# A helical minibinder against a yam lipid-transfer protein

A phenylalanine in a loop, flanked by a glutamate and a proline, marked the site studied here on the non-specific lipid-transfer protein of Dioscorea cayennensis subsp. rotundata. Beside it lay a helical surface of mostly small or nonpolar residues, and beyond that a loop bearing lysine and arginine. All structures and outcomes described here were computed, and none was measured in a laboratory.

Target sequence: MKTNIVTTKTTICTLLLLLLFSTSLHLSSAAATVTCNTITTEAAPCLGFITGKVPRPPAACCTGLKQIVKSGTTVTARRAICQCMKNAIKEFPGVKEKFLSQLPKACHVSVSFPISSHTNCNKVH

Starting binder, 64 residues: SEEEAEEELRKILFMMRLNGAMMRAFRREIAASGGEMNEDDRAQRRYMQELAAEIPEKLRRYLQ

A model of the two together, with the target as the first chain:
Amino acid sequence: MKTNIVTTKTTICTLLLLLLFSTSLHLSSAAATVTCNTITTEAAPCLGFITGKVPRPPAACCTGLKQIVKSGTTVTARRAICQCMKNAIKEFPGVKEKFLSQLPKACHVSVSFPISSHTNCNKVH
Amino acid sequence: SEEEAEEELRKILFMMRLNGAMMRAFRREIAASGGEMNEDDRAQRRYMQELAAEIPEKLRRYLQ
């Protein structure tokens, strides 16, 4: 019965690949909370810049950052945004603090708190 | 361990979600500019392609 083990791994790999194509259309992203999932998906185009792989933030990065700032209408919302960004920065390897600190100026966006893995989000106003 | 395997899968799924979001946003911006790409757009496409290529390799290691 040697086909069961190989078939199972092949089936799992095939299902994961099919899920990759499906999730490109956002049909399977049900586990995200609206606040953090929205924040991370809006900021995702910034990844190449904040990891140093592209020299400037693409237009989609700056558009997303503007939407994130716009959604921060209350102190509670701004603190939640801060925490979502902080968690995402820690989770994704290769992000550099120096590129994070340059992002608001590079996009001509005013933020009420530093974009950093070290920001104290409880002190955000 | 089981905890380490779950964390590795979670990171892979996070990478896939972010890469998908980048690609959707990129397509929107290129369509809005009439389909033309400057040097920065080409650099972004290269980054997205490189990230997408890493995902199958990470999955392969995870499944072994």

The binder presented two helices. On the first, Phe14, Met15 and Leu18 gathered around the target's Phe92, while Arg17, Ala21 and Met22 followed the target's surface from Asn37 to Leu47. The second helix ran from a salt bridge between its Asp40 and the target's Arg56 to a contact between its Leu51 and Phe92. Each variant was made from the running best, initially this design, and compared with it.

## The contact faces of the two helices

Phe14Val, in the binder's first helix, was expected to make little difference. The phenylalanine had rested against the target's Ala88, Glu91 and Phe92, whereas the short valine only grazed Glu91. Since so much contact could be given up, the aromatic ring probably contributed little on balance. The starting design remained the running best.

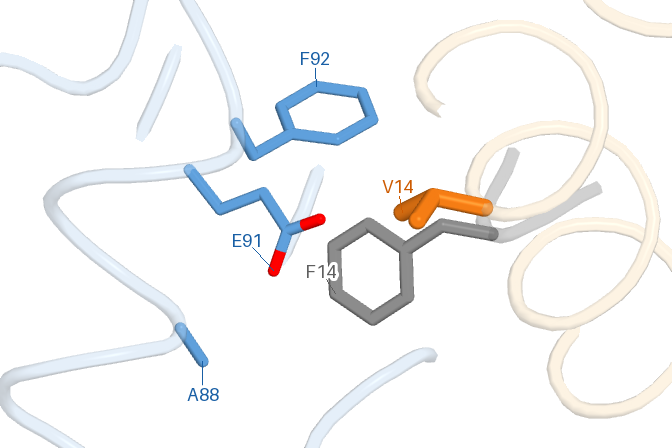
Phe14Val beside the target's Ala88, Glu91 and Phe92, with the old side chain in gray, the new one in orange and target residues in blue. These views use one predicted model apiece and draw its polar contacts as dashes; some don't hold up in repeat predictions, and the text doesn't count them.

Asp40Gly, Tyr47Thr and Leu59Gly, all in the second helix, were together expected to hurt severely. The variant could not be placed on the target with confidence. The binder's Asp40 had supplied the salt bridge to Arg56, and its Tyr47 had covered the target's Leu47, Gly48 and Lys53; its Leu59 had made no steady contact. Lost charge, lost aromatic surface and the helix-weakening tendency of glycine were all plausible causes, but could not be separated.

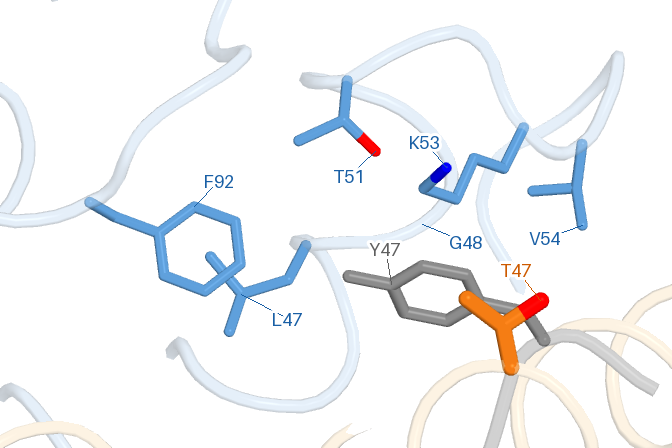
Tyr47Thr with the target's Leu47, Gly48, Thr51, Lys53, Val54 and Phe92.

Pairing Leu51Asn with Leu63Phe was also expected to hurt greatly. Leu51 had lain against the target's Phe92, while Leu63, near the binder's C-terminus, had no regular partner on the target. Asparagine is a poor substitute for leucine beside an aromatic ring and is less suited to a helix. With no reliable pose and a second mutation present, that explanation remained tentative.

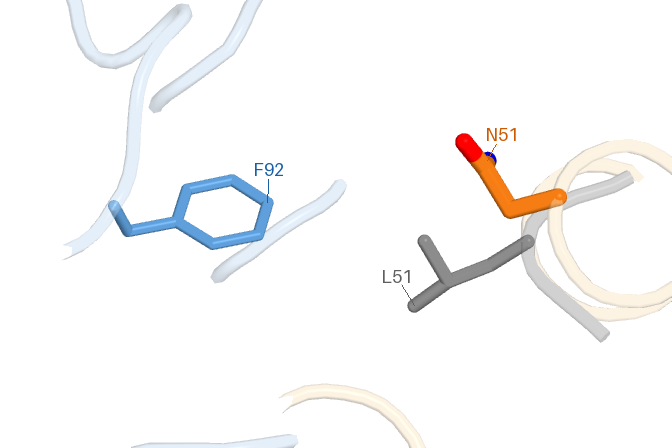
Leu51Asn next to the target's Phe92.

A variant carrying Arg17Lys, Met22Lys and Leu63Met was expected to hurt badly. The binder's Arg17 had formed a hydrogen bond with the target's Asn37, and Met22 had stretched over the target's Ala44, Pro45 and Leu47. No dependable pose emerged. A lysine at position 22 would have brought a charge to a nonpolar patch, a possible liability, although the other mutations could have contributed.

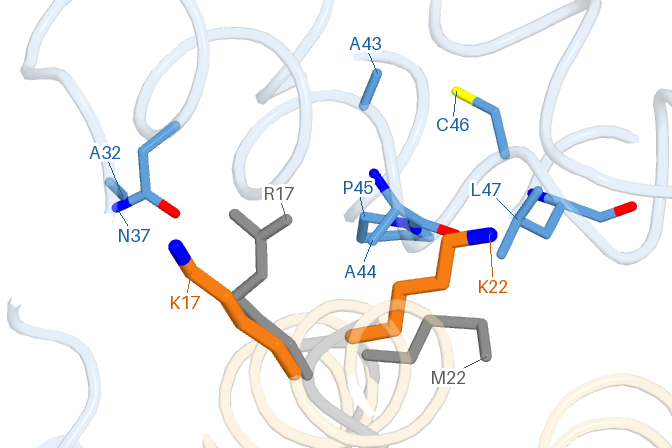
Met22Lys and Arg17Lys, with the variant laid onto the earlier design's pose, near target residues including Asn37, Ala44, Pro45 and Leu47.

## The Pro45 region and the binder's C-terminus

On its own, Gln44Glu in the second helix was expected to hurt greatly. The glutamine had packed against the target's Pro58. Glutamate kept that contact, reached the target's Pro45 and formed a hydrogen bond to the backbone of Gly48, but the whole binder shifted. Its Phe26 gained contact with the target's Ala60, and its Asp40 with Arg56 and Pro58. Meanwhile Leu18 and Met22 left the target's Leu47, and the binder's Ala43 left Val54. The new contacts apparently did not repay the loss of nonpolar packing at the center.

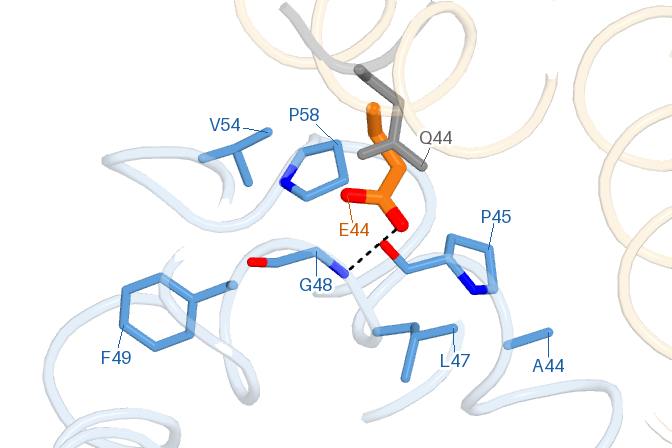
Gln44Glu among target residues including Pro45, Leu47, Gly48, Val54 and Pro58.

Leu63Val was expected neither to help nor to hurt appreciably. Neither side chain touched the target consistently, and the only gain was some distant packing between the binder's Asp40 and the target's Arg56. The end of the helix thus seemed to tolerate a smaller nonpolar residue, and the running best was unchanged.

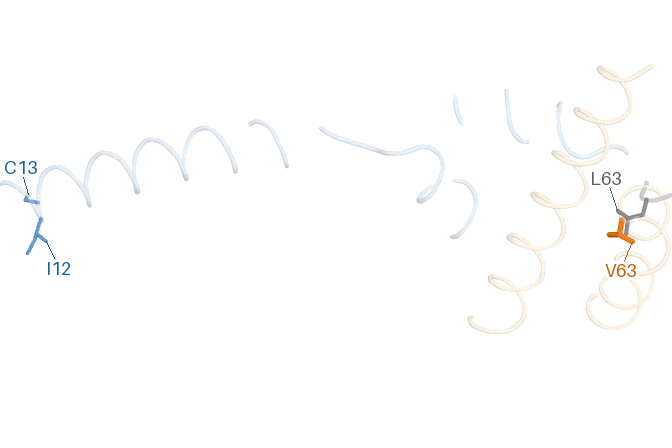
Leu63Val, drawn with the target's Ile12 and Cys13.

Met22Ile combined with Leu63Pro was expected to hurt severely. The position of the binder on the target became uncertain. Isoleucine branches close to the backbone and might not have followed methionine's path across the target's Ala44, Pro45 and Leu47. Proline, although outside the steady interface, could have disturbed the end of the second helix.

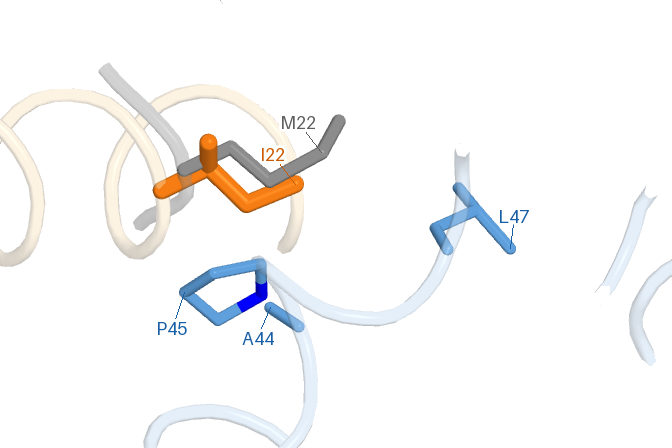
Met22Ile at the target's Ala44, Pro45 and Leu47.

Met16Phe and Glu29Val, both in the first helix, were jointly expected to hurt a great deal. Met16 had made no lasting contact with the target, and Glu29 had touched only its Ala59. The variant gave no trustworthy pose, which those sparse contacts did not explain. The starting design was still the running best.

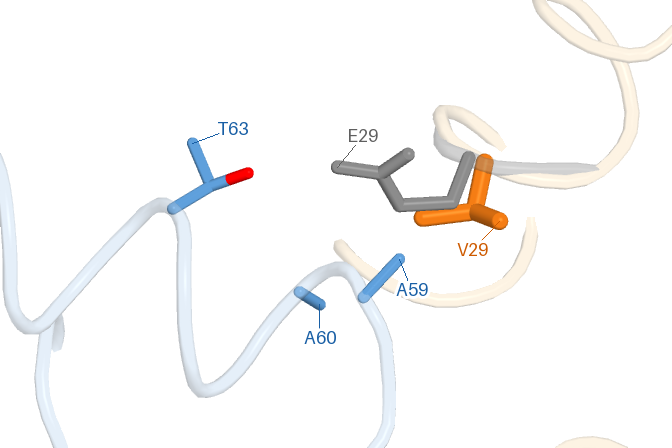
Glu29Val, with the variant laid onto the earlier design's pose, near the target's Ala59, Ala60 and Thr63.

## The first helix, from Glu91 to Leu47

Phe14Leu together with Asp41Ala was expected to help. The binder's Leu14 packed against the target's Glu91, a smaller footprint than phenylalanine's, and its Arg17 gained a hydrogen bond to the target's Thr40. Binder position 41 had no steady contact before or after, but alanine favors a helix more than aspartate does. Either a better fit at 14 or a steadier second helix might have been responsible. Both mutations were carried into the new running best.

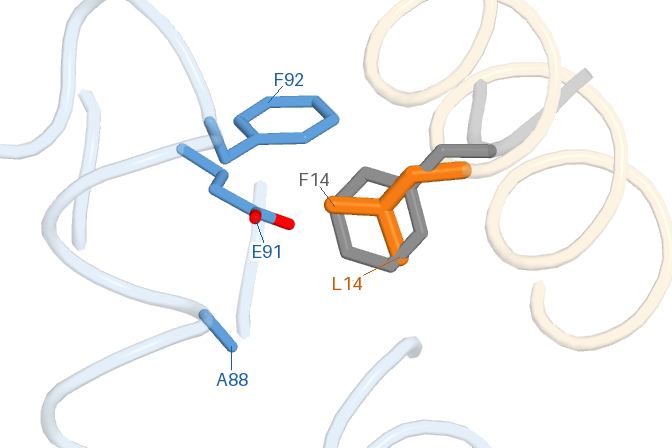
Phe14Leu beside the target's Ala88, Glu91 and Phe92.

The single mutation Met22Gln was expected to help as well, and it joined the running best. Glutamine lay against the same target residues as methionine, Ala44, Pro45 and Leu47, so the contacts did not account for the gain. One reading was that this position suited an uncharged side chain, unbranched near the backbone, whose polar tip could face water. That would also fit the lysine and isoleucine variants, though neither had isolated the position.

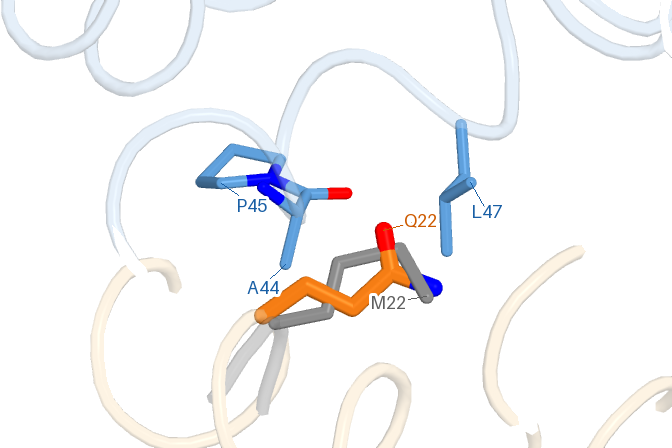
Met22Gln against the target's Ala44, Pro45 and Leu47.

Lys11Arg, Pro56Ala and Lys58Arg were expected to help as a group. The binder's Lys11 had only brushed the target's Glu91, whereas arginine formed a hydrogen bond to that residue's backbone and packed against Pro93. Arginine's flat, hydrogen-donating end is well suited to such a loop. The binder's new Arg58 lightly touched Pro93 too, while its Ala56 made no steady contact but may have regularized the second helix. Glu29 lost its contact with the target's Ala59. Credit could not be divided, and all three mutations entered the running best.

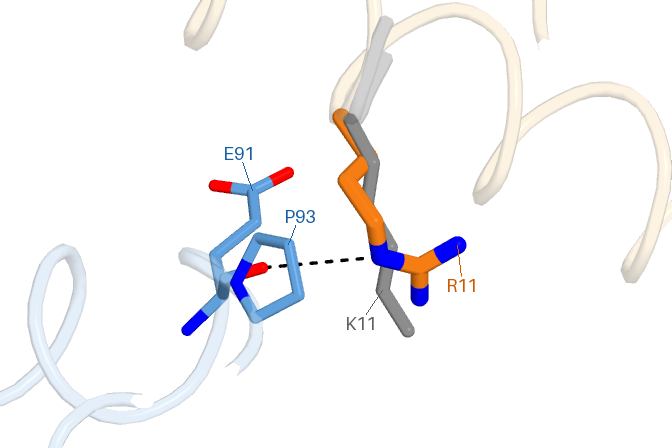
Lys11Arg with the target's Glu91 and Pro93.

By itself, Leu18His was expected to hurt greatly. Leucine had bridged the middle of the site, touching the target's Thr40, Ala44, Leu47 and Phe92. Histidine retained only Leu47 and Phe92. Its flat, polar ring probably filled this largely nonpolar space less well than leucine did.

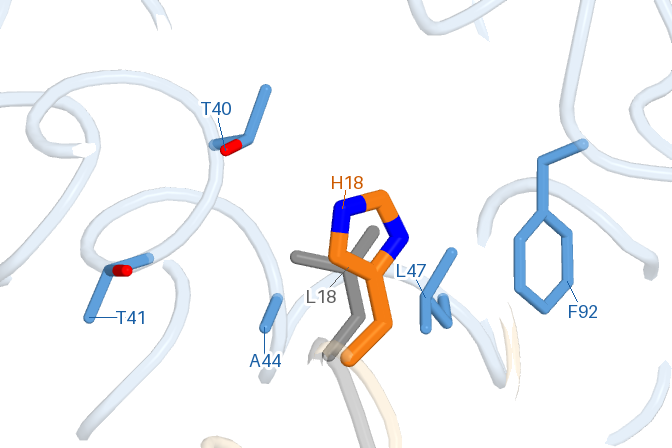
Leu18His among the target's Thr40, Thr41, Ala44, Leu47 and Phe92.

## The charged margins at Glu91 and Arg56

Arg10Tyr was expected to leave binding much as it was. The binder's Arg10 had formed a salt bridge with the target's Glu91, against which tyrosine merely packed. Neighboring Arg11 took up a salt bridge to that glutamate, while Leu14 lost a contact it had by then made with the target's Phe92. The second arginine seemed able to cover for the first. The mutation was not kept.

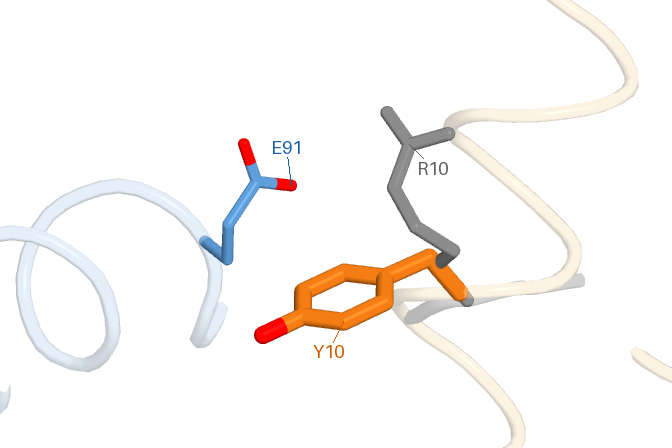
Arg10Tyr next to the target's Glu91.

Little net change was expected from Arg10Leu with Asp40Glu. Leu10 made no steady contact, and again the binder's Arg11 paired with the target's Glu91 while Leu14 withdrew from Phe92. At the opposite margin, the binder's Glu40 preserved the salt bridge with Arg56, suggesting that either acidic side chain could serve. The running best stayed as it was.

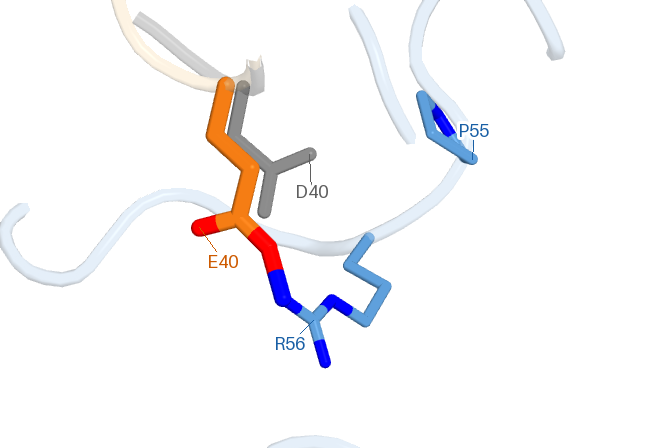
Asp40Glu beside the target's Pro55 and Arg56.

Arg11Ala with Leu51Phe was expected to hurt. Alanine gave up the arginine's contacts with the target's Glu91 backbone and Pro93. The binder's Arg10 also lost its salt bridge, and Leu14 parted from Glu91 and Phe92. Phe51 kept the contact with Phe92 and added the target's Leu47, and Glu29 returned to Ala59, but these gains did not compensate. The hold on the Glu91 loop appeared to have loosened, whether through loss of the arginine or crowding by the new ring.

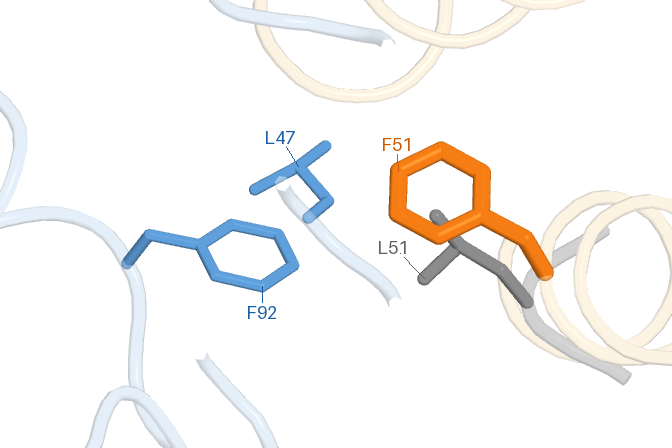
Leu51Phe with the target's Leu47 and Phe92.

## The surface from Asn37 to Pro58

Leu18Asp was expected to hurt severely. Where leucine had packed firmly, aspartate only skimmed the target's Thr40, Thr41, Ala44, Leu47 and Phe92. New packing between the binder's Arg17 and Thr41 did not offset this. A short, charged side chain is costly to shield from water, and the result agreed with the histidine variant in pointing to a need for nonpolar bulk at 18.

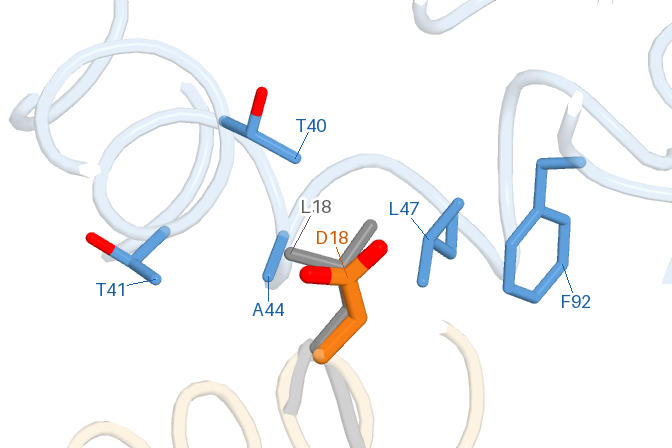
Leu18Asp among the target's Thr40, Thr41, Ala44, Leu47 and Phe92.

Gln44Phe and Leu51Met were expected to hurt when introduced together. Each widened its local contact: the binder's Phe44 added the target's Pro45 to Pro58, and Met51 added the target's Leu47 to Phe92. The binder's Ala43 also met Val54. However, Leu14 lost the target's Phe92 and Met15 lost Pro93. As with Gln44Glu, added contact along the second helix may have come at the expense of the first.

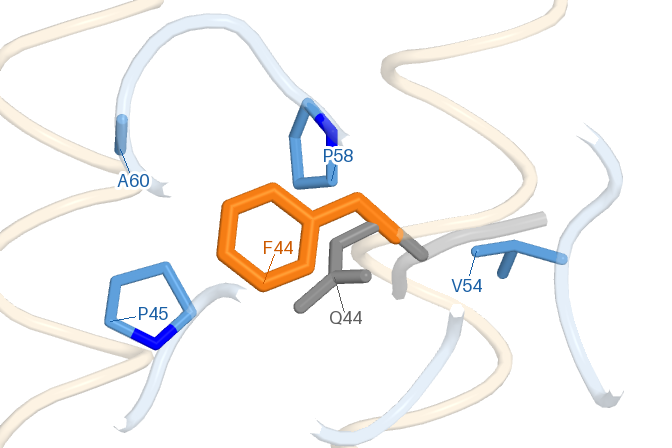
Gln44Phe near the target's Pro45, Val54, Pro58 and Ala60.

The combination of Arg17Phe, Leu18Ile and Glu54Asp was expected to hurt. In the running best, Arg17 packed against the target's Asn37; phenylalanine did so too and added Thr40. Ile18 kept the target's Thr40, Ala44 and Phe92 but missed Leu47, and the binder's Asp54 lost glutamate's faint touch on Pro93. The missing Leu47 contact suggested that shape mattered at 18, although the mutations were not tested separately.

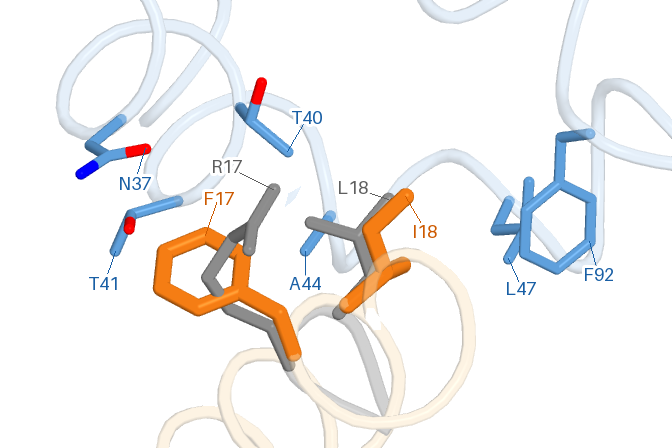
Leu18Ile and Arg17Phe with the target's Asn37, Thr40, Thr41, Ala44, Leu47 and Phe92.

## What the target wants from a binder

The best design overall carried Lys11Arg, Phe14Leu, Met22Gln, Asp41Ala, Pro56Ala and Lys58Arg. Its interface was confidently modelled, and it was predicted to bind far better than the starting design.

Final sequence: SEEEAEEELRRILLMMRLNGAQMRAFRREIAASGGEMNEDARAQRRYMQELAAEIAERLRRYLQ

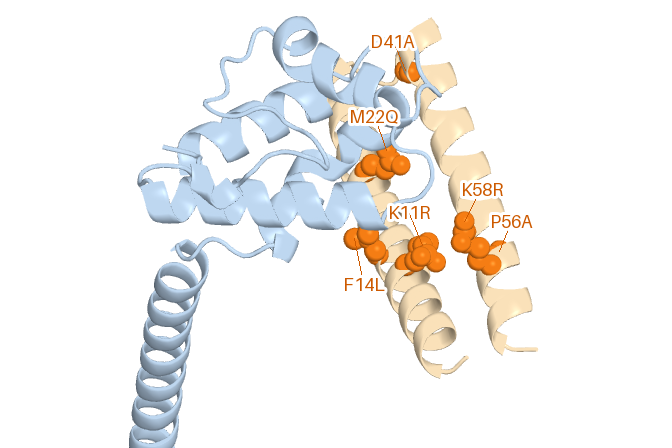
The whole final complex, with the target in pale blue, the binder in pale orange and the side chains that differ from the start as orange spheres.

The predictions favored a nonpolar center built on the binder's Leu18, which joined the target's Thr40, Ala44, Leu47 and Phe92. Leu14, Met15 and Leu51 completed the packing around Phe92, and position 14 did not need an aromatic ring. Glutamine was preferred to methionine at 22, over the target's Ala44 and Pro45. The binder's Tyr47 covered the target's Leu47, Gly48 and Lys53, though its contribution was never isolated.

At the margins, the favored designs offered arginine at 11 to the target's Glu91 and Pro93, and an acidic residue at 40 to its Arg56. Arg10 was replaceable while Arg11 was present. Neutral Gln44 suited the surface at the target's Pro58.

The clearest things to avoid were histidine or aspartate at binder position 18 and glutamate at 44. More tentatively, the predictions disfavored replacing Leu51, putting lysine or isoleucine at 22, and introducing glycine or proline into the second helix. Extra contacts were not favored when they came with looser packing on the target's Leu47 or Phe92.